Mutational analysis of a nanobody designed against the OmpA-like domain of LafU

The starting design was a 120-residue nanobody (VHH) that sat with its CDR2 along a strand of the target and against the neighbouring helical surface. The target was the OmpA-like domain of LafU, a putative flagellar export/assembly protein from Escherichia coli. All structures and binding effects described here were computed rather than measured.

Target sequence: LRVLIKDDQNRNMFERGSAQIMPFFKTLLVELAPVFDSLDNKIIITGHTDAMAYKNNIYNNWNLSGDRALSARRVLEEAGMPEDKVMQVSAMADQMLLDAKNPQSAGNRRIEIMVLTKS

Starting nanobody sequence: ELQLVESGGGLVQAGGSLTVSCAASGRTSGIIYIGWSRQAPGKERELVAGIFFGIVELYADTVKGRFTISRDNAKNTLYLQMNSLKPEDTAMYYCAARARQPDGSKRDYWGQGTQVTVSG

The two are predicted to dock like this:
Amino acid sequence: LRVLIKDDQNRNMFERGSAQIMPFFKTLLVELAPVFDSLDNKIIITGHTDAMAYKNNIYNNWNLSGDRALSARRVLEEAGMPEDKVMQVSAMADQMLLDAKNPQSAGNRRIEIMVLTKS
Amino acid sequence: ELQLVESGGGLVQAGGSLTVSCAASGRTSGIIYIGWSRQAPGKERELVAGIFFGIVELYADTVKGRFTISRDNAKNTLYLQMNSLKPEDTAMYYCAARARQPDGSKRDYWGQGTQVTVSG
Repeated sequence: LRVLIKDDQNRNMFERGSAQIMPFFKTLLVELAPVFDSLDNKIIITGHTDAMAYKNNIYNNWNLSGDRALSARRVLEEAGMPEDKVMQVSAMADQMLLDAKNPQSAGNRRIEIMVLTKS
Repeated sequence: ELQLVESGGGLVQAGGSLTVSCAASGRTSGIIYIGWSRQAPGKERELVAGIFFGIVELYADTVKGRFTISRDNAKNTLYLQMNSLKPEDTAMYYCAARARQPDGSKRDYWGQGTQVTVSG
């Protein structure tokens, strides 16, 4: 199972160029935390950016996507999801665009949560 | 009362594409979840794709990257775009919703289904 939450033209999950979570996304994650807590399955949280050029060589789309995924994890844990629910936090930068034809579109900026199959 | 009516099913060759639609009518307020499940003969119903809280998209691993869910709020219609179809996608596709009732309880609603058959 994959859970996908994307930006759109009128709404960003995070402040521009930042891992600071916007209030609506925090509320959404708080509502999702009991769902993940109710599962026996572990999850992977992955951050994705669009292909916008980042001017800072020290802090780039790899850092941004990783920090955004970590921020989402933190909110879920604060809302009651156990720490051991998360198997992995991943940064993908702009390496896996949803809409490659529009590489700077809002929909490429997303948080994806993969619910792992039990083995 | 909330009613769900599917359409757009049919026969398609492997590798092809198809869009199924779910028209919601009646009392559409209080919808927490709306989405698609499918059932092949002799198998349990399984989630295909859905939308929680109007914006959180869910996808089964078996349809990842091939199927896209969307909705038109003006028409109260949910769409499932199915690309790169495989014979394993052959099933009855059901629109399903969970809605909060005025008394605070939650109720599930199901459409009658639309058949998708993938040959080849």

Residues were numbered sequentially along each chain, not by an antibody scheme. Binder residues Glu57 and Tyr59 paired backbone to backbone with target Leu4 and Arg2, respectively, while binder Phe53, Ile55 and Val56 gathered around target Leu28 on the helix. Binder Leu58 rested on target Val3. From the framework, Asp61 hydrogen-bonded to the backbone of target Leu1, and Lys64 lay against target Arg2 despite their like charges. Each variant was made from, and compared with, the best design so far, termed the current lead.

The first variant carried Arg98→Lys, at a CDR3 position with no stable contact with the target. Following this mutation, the complex showed slightly improved predicted binding. The lysine kept the positive charge and likewise stayed off the target, so the contacts did not explain the gain. This variant became the current lead.

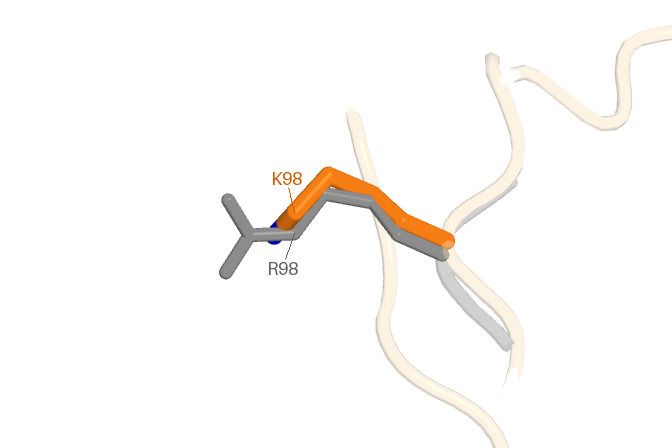
Arg98→Lys, with no target residue near enough to draw; in the close-ups, old side chains are gray, new ones orange and target residues blue. These views use one predicted model apiece and draw its polar contacts as dashes; the text goes by what most predictions agree on, which may be fewer bonds.

Ser105→Gly removed a small CDR3 side chain that did not engage the target. It seemed to leave predicted affinity intact and was not retained. The glycine formed no contact either. Elsewhere, binder Lys64 gained a salt bridge with target Glu112, while binder Ile55 and Val56 lost their packing against target Leu28 and Leu32, respectively, changes that may have offset one another.

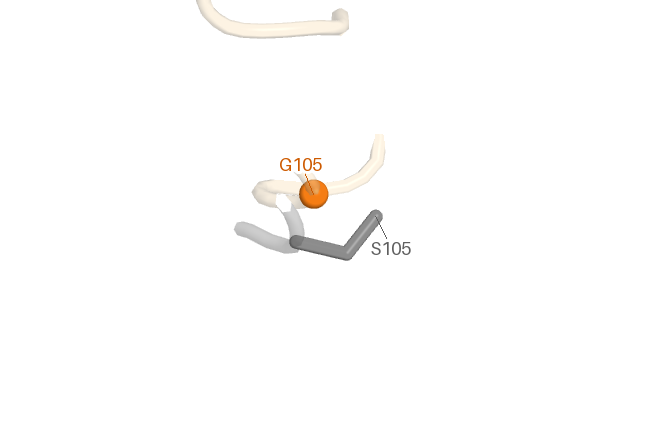
Ser105→Gly, with no target residue close enough to show.

Val56→Ile enlarged a CDR2 side chain nestled against target Ile5, Leu28 and Leu32. Introducing it left the computed affinity essentially unchanged, and the current lead kept valine. Isoleucine touched the same residues, and the bridge from binder Lys64 to target Glu112 appeared again. This hydrophobic site between strand and helix apparently accommodated an extra carbon without rewarding it.

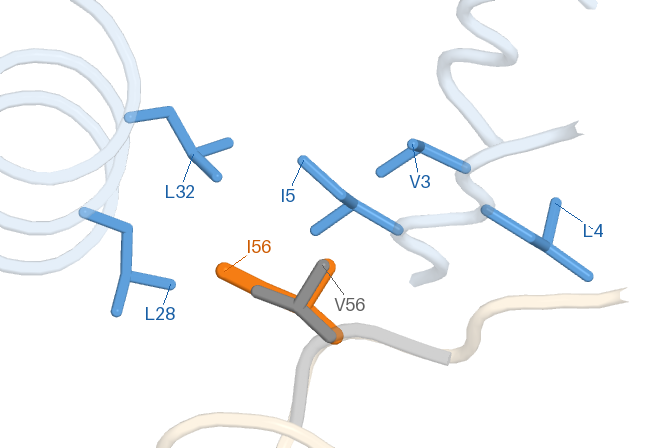
Val56→Ile among target Val3, Leu4, Ile5, Leu28 and Leu32.

Lys106→Glu reversed the charge of a CDR3 residue with no lasting partner on the target. The variant was predicted to be slightly affinity-enhancing and became the current lead, now carrying Lys98 and Glu106. The glutamate found no partner either. A longer-range electrostatic effect was possible, but the contacts offered no explanation.

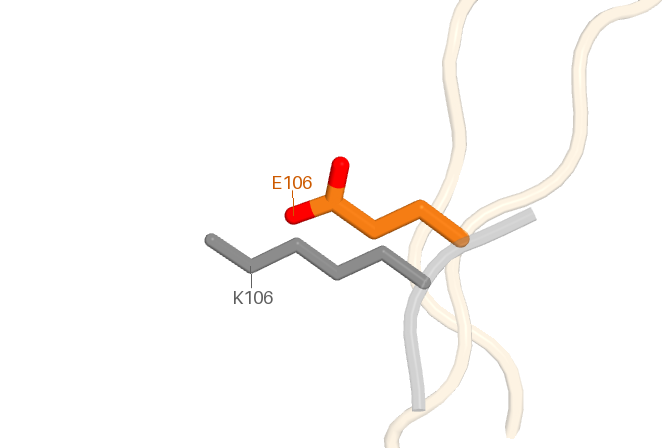
Lys106→Glu, with no target residue within drawing range.

The next variant combined Ile55→Lys, Glu57→Trp and Tyr59→Thr in CDR2. In the current lead, Ile55 lay against target Arg11, Phe24 and Leu28, and Tyr59 made its backbone bond to target Arg2. Glu57 both bonded to and packed against target Leu4 and formed a salt bridge with target Lys6. Following these mutations, the complex showed greatly impaired predicted binding, and the set was rejected. The binder could no longer be placed on the target with confidence. A positive charge near target Arg11, removal of the salt bridge and loss of the ring at position 59 were all plausible causes, but this variant could not separate them.

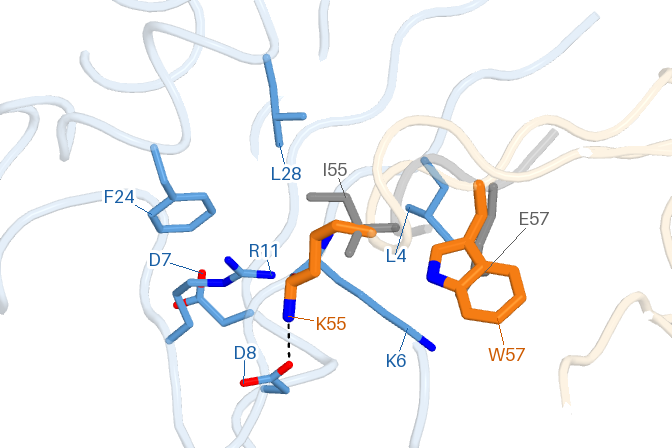
Ile55→Lys and Glu57→Trp with target Leu4, Lys6, Asp7, Asp8, Arg11, Phe24 and Leu28.

Gln101→Gly removed another CDR3 side chain that lacked a persistent target contact. It appeared to preserve the modelled affinity and was not carried forward. Glycine added no interaction, and binder Ile55 lost touch with target Phe24, suggesting that this contact mattered little.

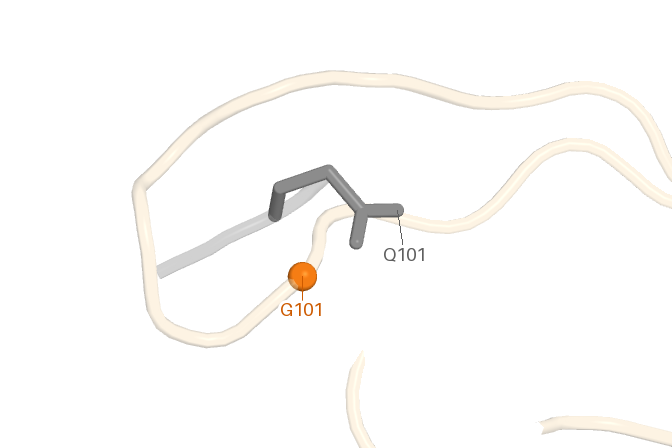
Gln101→Gly, with no target residue near enough to appear.

Ala99→Val, Ser105→Gly and Arg107→Lys were made together, all at CDR3 positions without steady contacts. Introducing them left predicted affinity about the same, and the current lead stood. None of the new residues engaged the target. Binder Leu58 shifted from target Val3 to Leu1, binder Tyr59 settled against target Leu4, and binder Lys64 bridged to target Glu112, a rearrangement with no evident net benefit.

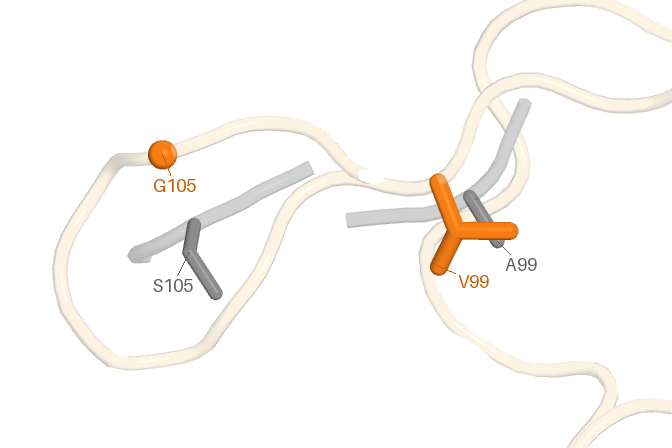
Ala99→Val and Ser105→Gly, with no target residue close enough to draw.

Lys98→Glu reversed the charge of the lysine introduced earlier, which still had no regular partner on the target. The variant was computed to be affinity-preserving, and Lys98 stayed. Glutamate also remained free of the target, although binder Tyr59 again picked up target Leu4. The sign of the charge at position 98 therefore seemed unimportant.

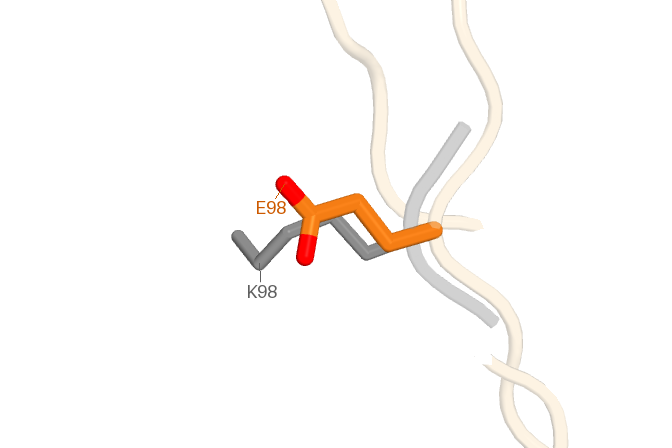
Lys98→Glu, with no target residue near enough to include.

Tyr59→Met placed a flexible side chain on the CDR2 residue whose backbone bonded to target Arg2. Following this mutation, predicted binding was severely impaired, and tyrosine was retained. Methionine kept the backbone bond, and binder Lys64 gained the bridge to target Glu112, so the contacts did not account for the loss. The ring may have supported the paired strand, since aromatic residues generally suit β-structure.

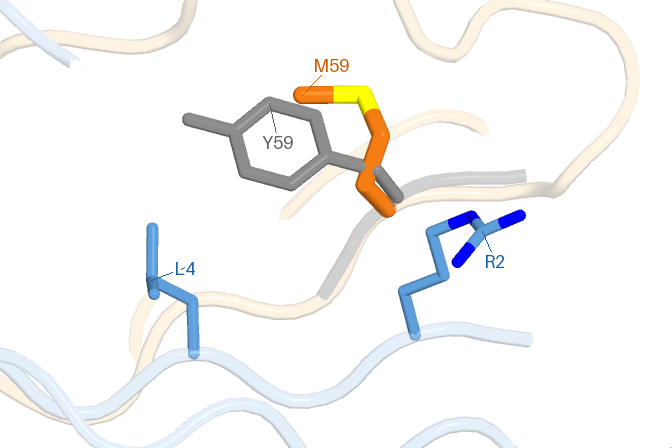
Tyr59→Met beside target Arg2 and Leu4.

Phe52→Leu in CDR2 was combined with Arg107→Lys and Asp108→Glu in CDR3, and none of the original residues touched the target consistently. Introducing these mutations greatly increased predicted affinity, and all three passed into the current lead. Leu52 only grazed target Leu32, Lys107 and Glu108 made no stable contact, and binder Ile55 lost target Phe24. These small changes did not explain so large a gain. The smaller leucine might have let CDR2 seat better against the helix, but no mutation in this set was tested alone, so none could be given the credit.

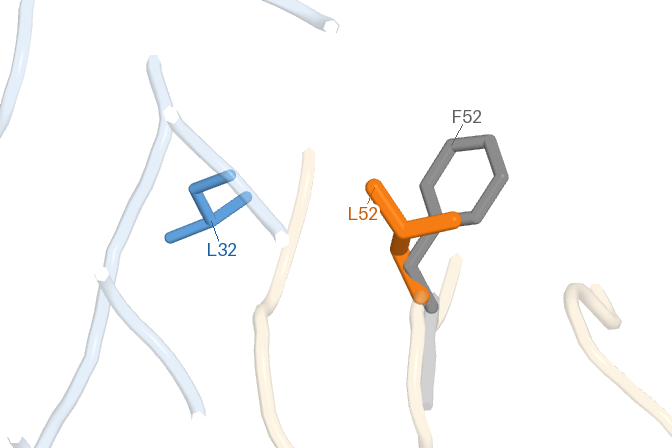
Phe52→Leu near target Leu32.

Glu57→Leu removed the CDR2 carboxylate that paired with target Lys6, at a position that also bonded to and packed against target Leu4. It seemed to diminish affinity in the predictions and was rejected. Leucine preserved both interactions with Leu4 and lay against Lys6, but could not form the salt bridge. Nonpolar contact was probably a poor substitute for charge pairing on this part of the strand.

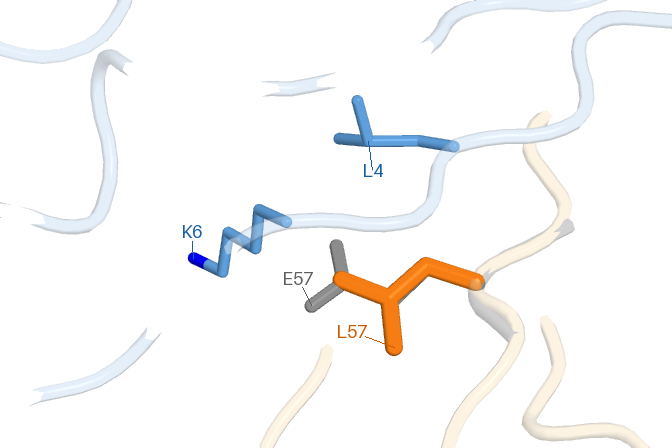
Glu57→Leu alongside target Leu4 and Lys6.

Phe53→Gln replaced a CDR2 ring that, in the current lead, covered target Leu28, Glu31, Leu32 and Val35. The variant was predicted to be affinity-lowering, and phenylalanine was kept. Glutamine still touched Leu28 and hydrogen-bonded to Glu31, but no longer reached Leu32 or Val35. Binder Ile55 also moved from target Leu28 to Phe24, and binder Val56 lost target Leu32. The new hydrogen bond apparently failed to compensate for poorer coverage of this largely hydrophobic helical face.

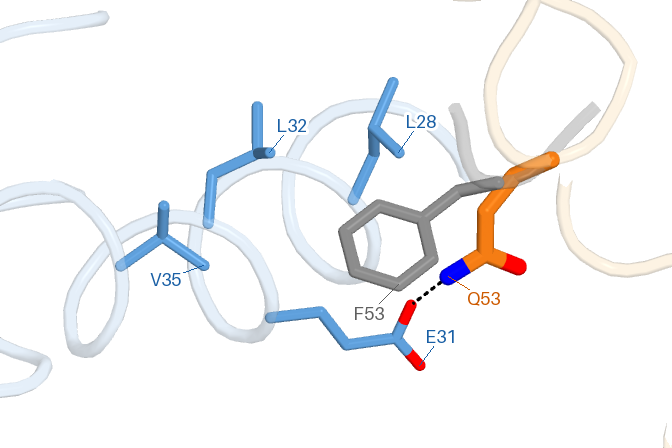
Phe53→Gln with target Leu28, Glu31, Leu32 and Val35.

Ile55→Gln put an amide at the CDR2 position that lay against target Arg11 and Leu28. Following this mutation, modelled binding was essentially unchanged, and the current lead kept isoleucine. Glutamine gave up Leu28 but stayed against Arg11 and hydrogen-bonded to it. At this border between polar and nonpolar surface, the two kinds of interaction seemed interchangeable.

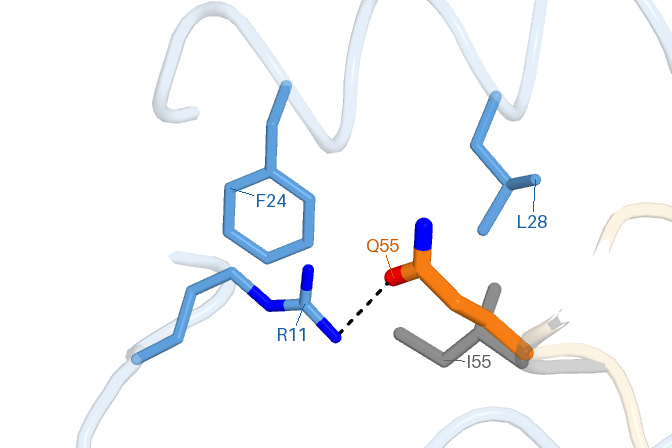
Ile55→Gln near target Arg11, Phe24 and Leu28.

Tyr59→Phe removed only the hydroxyl from the residue paired through its backbone with target Arg2. It appeared to leave computed affinity intact and was not adopted. The backbone bond persisted, although binder Val56 and Glu57 lost their packing against target Leu32 and Leu4, respectively. Set beside the methionine result, this suggested that the ring mattered and the hydroxyl was dispensable.

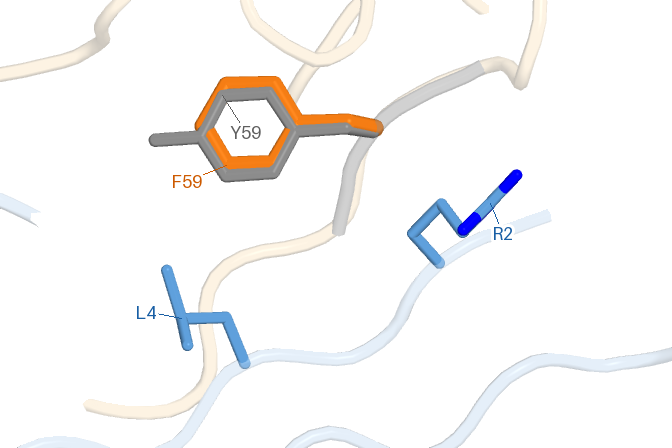
Tyr59→Phe beside target Arg2 and Leu4.

The best design overall carried Phe52→Leu, Arg98→Lys, Lys106→Glu, Arg107→Lys and Asp108→Glu. It was predicted to bind far better than the starting design, through a confidently modelled interface still centred on CDR2.

Final nanobody sequence: ELQLVESGGGLVQAGGSLTVSCAASGRTSGIIYIGWSRQAPGKERELVAGILFGIVELYADTVKGRFTISRDNAKNTLYLQMNSLKPEDTAMYYCAAKARQPDGSEKEYWGQGTQVTVSG

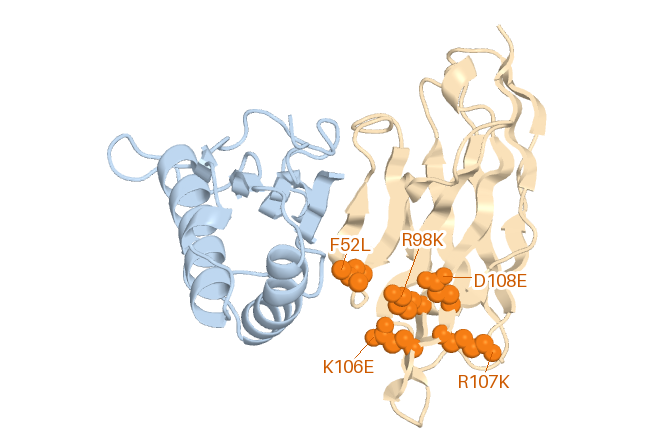
The whole final complex, with the target pale blue, the binder pale orange and side chains that differ from the start as orange spheres.

Taken together, the predictions favored a binder whose CDR2 paired with the target strand through the backbones of positions 57 and 59 while covering the adjacent helix with nonpolar side chains. They preferred phenylalanine at binder position 53, valine or isoleucine at 56, glutamate at 57 opposite target Lys6, and an aromatic ring at 59. Position 55 accepted isoleucine or glutamine, while binder Leu58, Asp61 and Lys64 made contacts but were never varied. The predictions also favored Leu52, Lys107 and Glu108 as a set, and Lys98 and Glu106 slightly, although CDR3 made no steady contact. The changes to avoid were a polar amide at 53, a nonpolar replacement for the acid at 57, loss of the ring at 59, and the combination of Lys55, Trp57 and Thr59.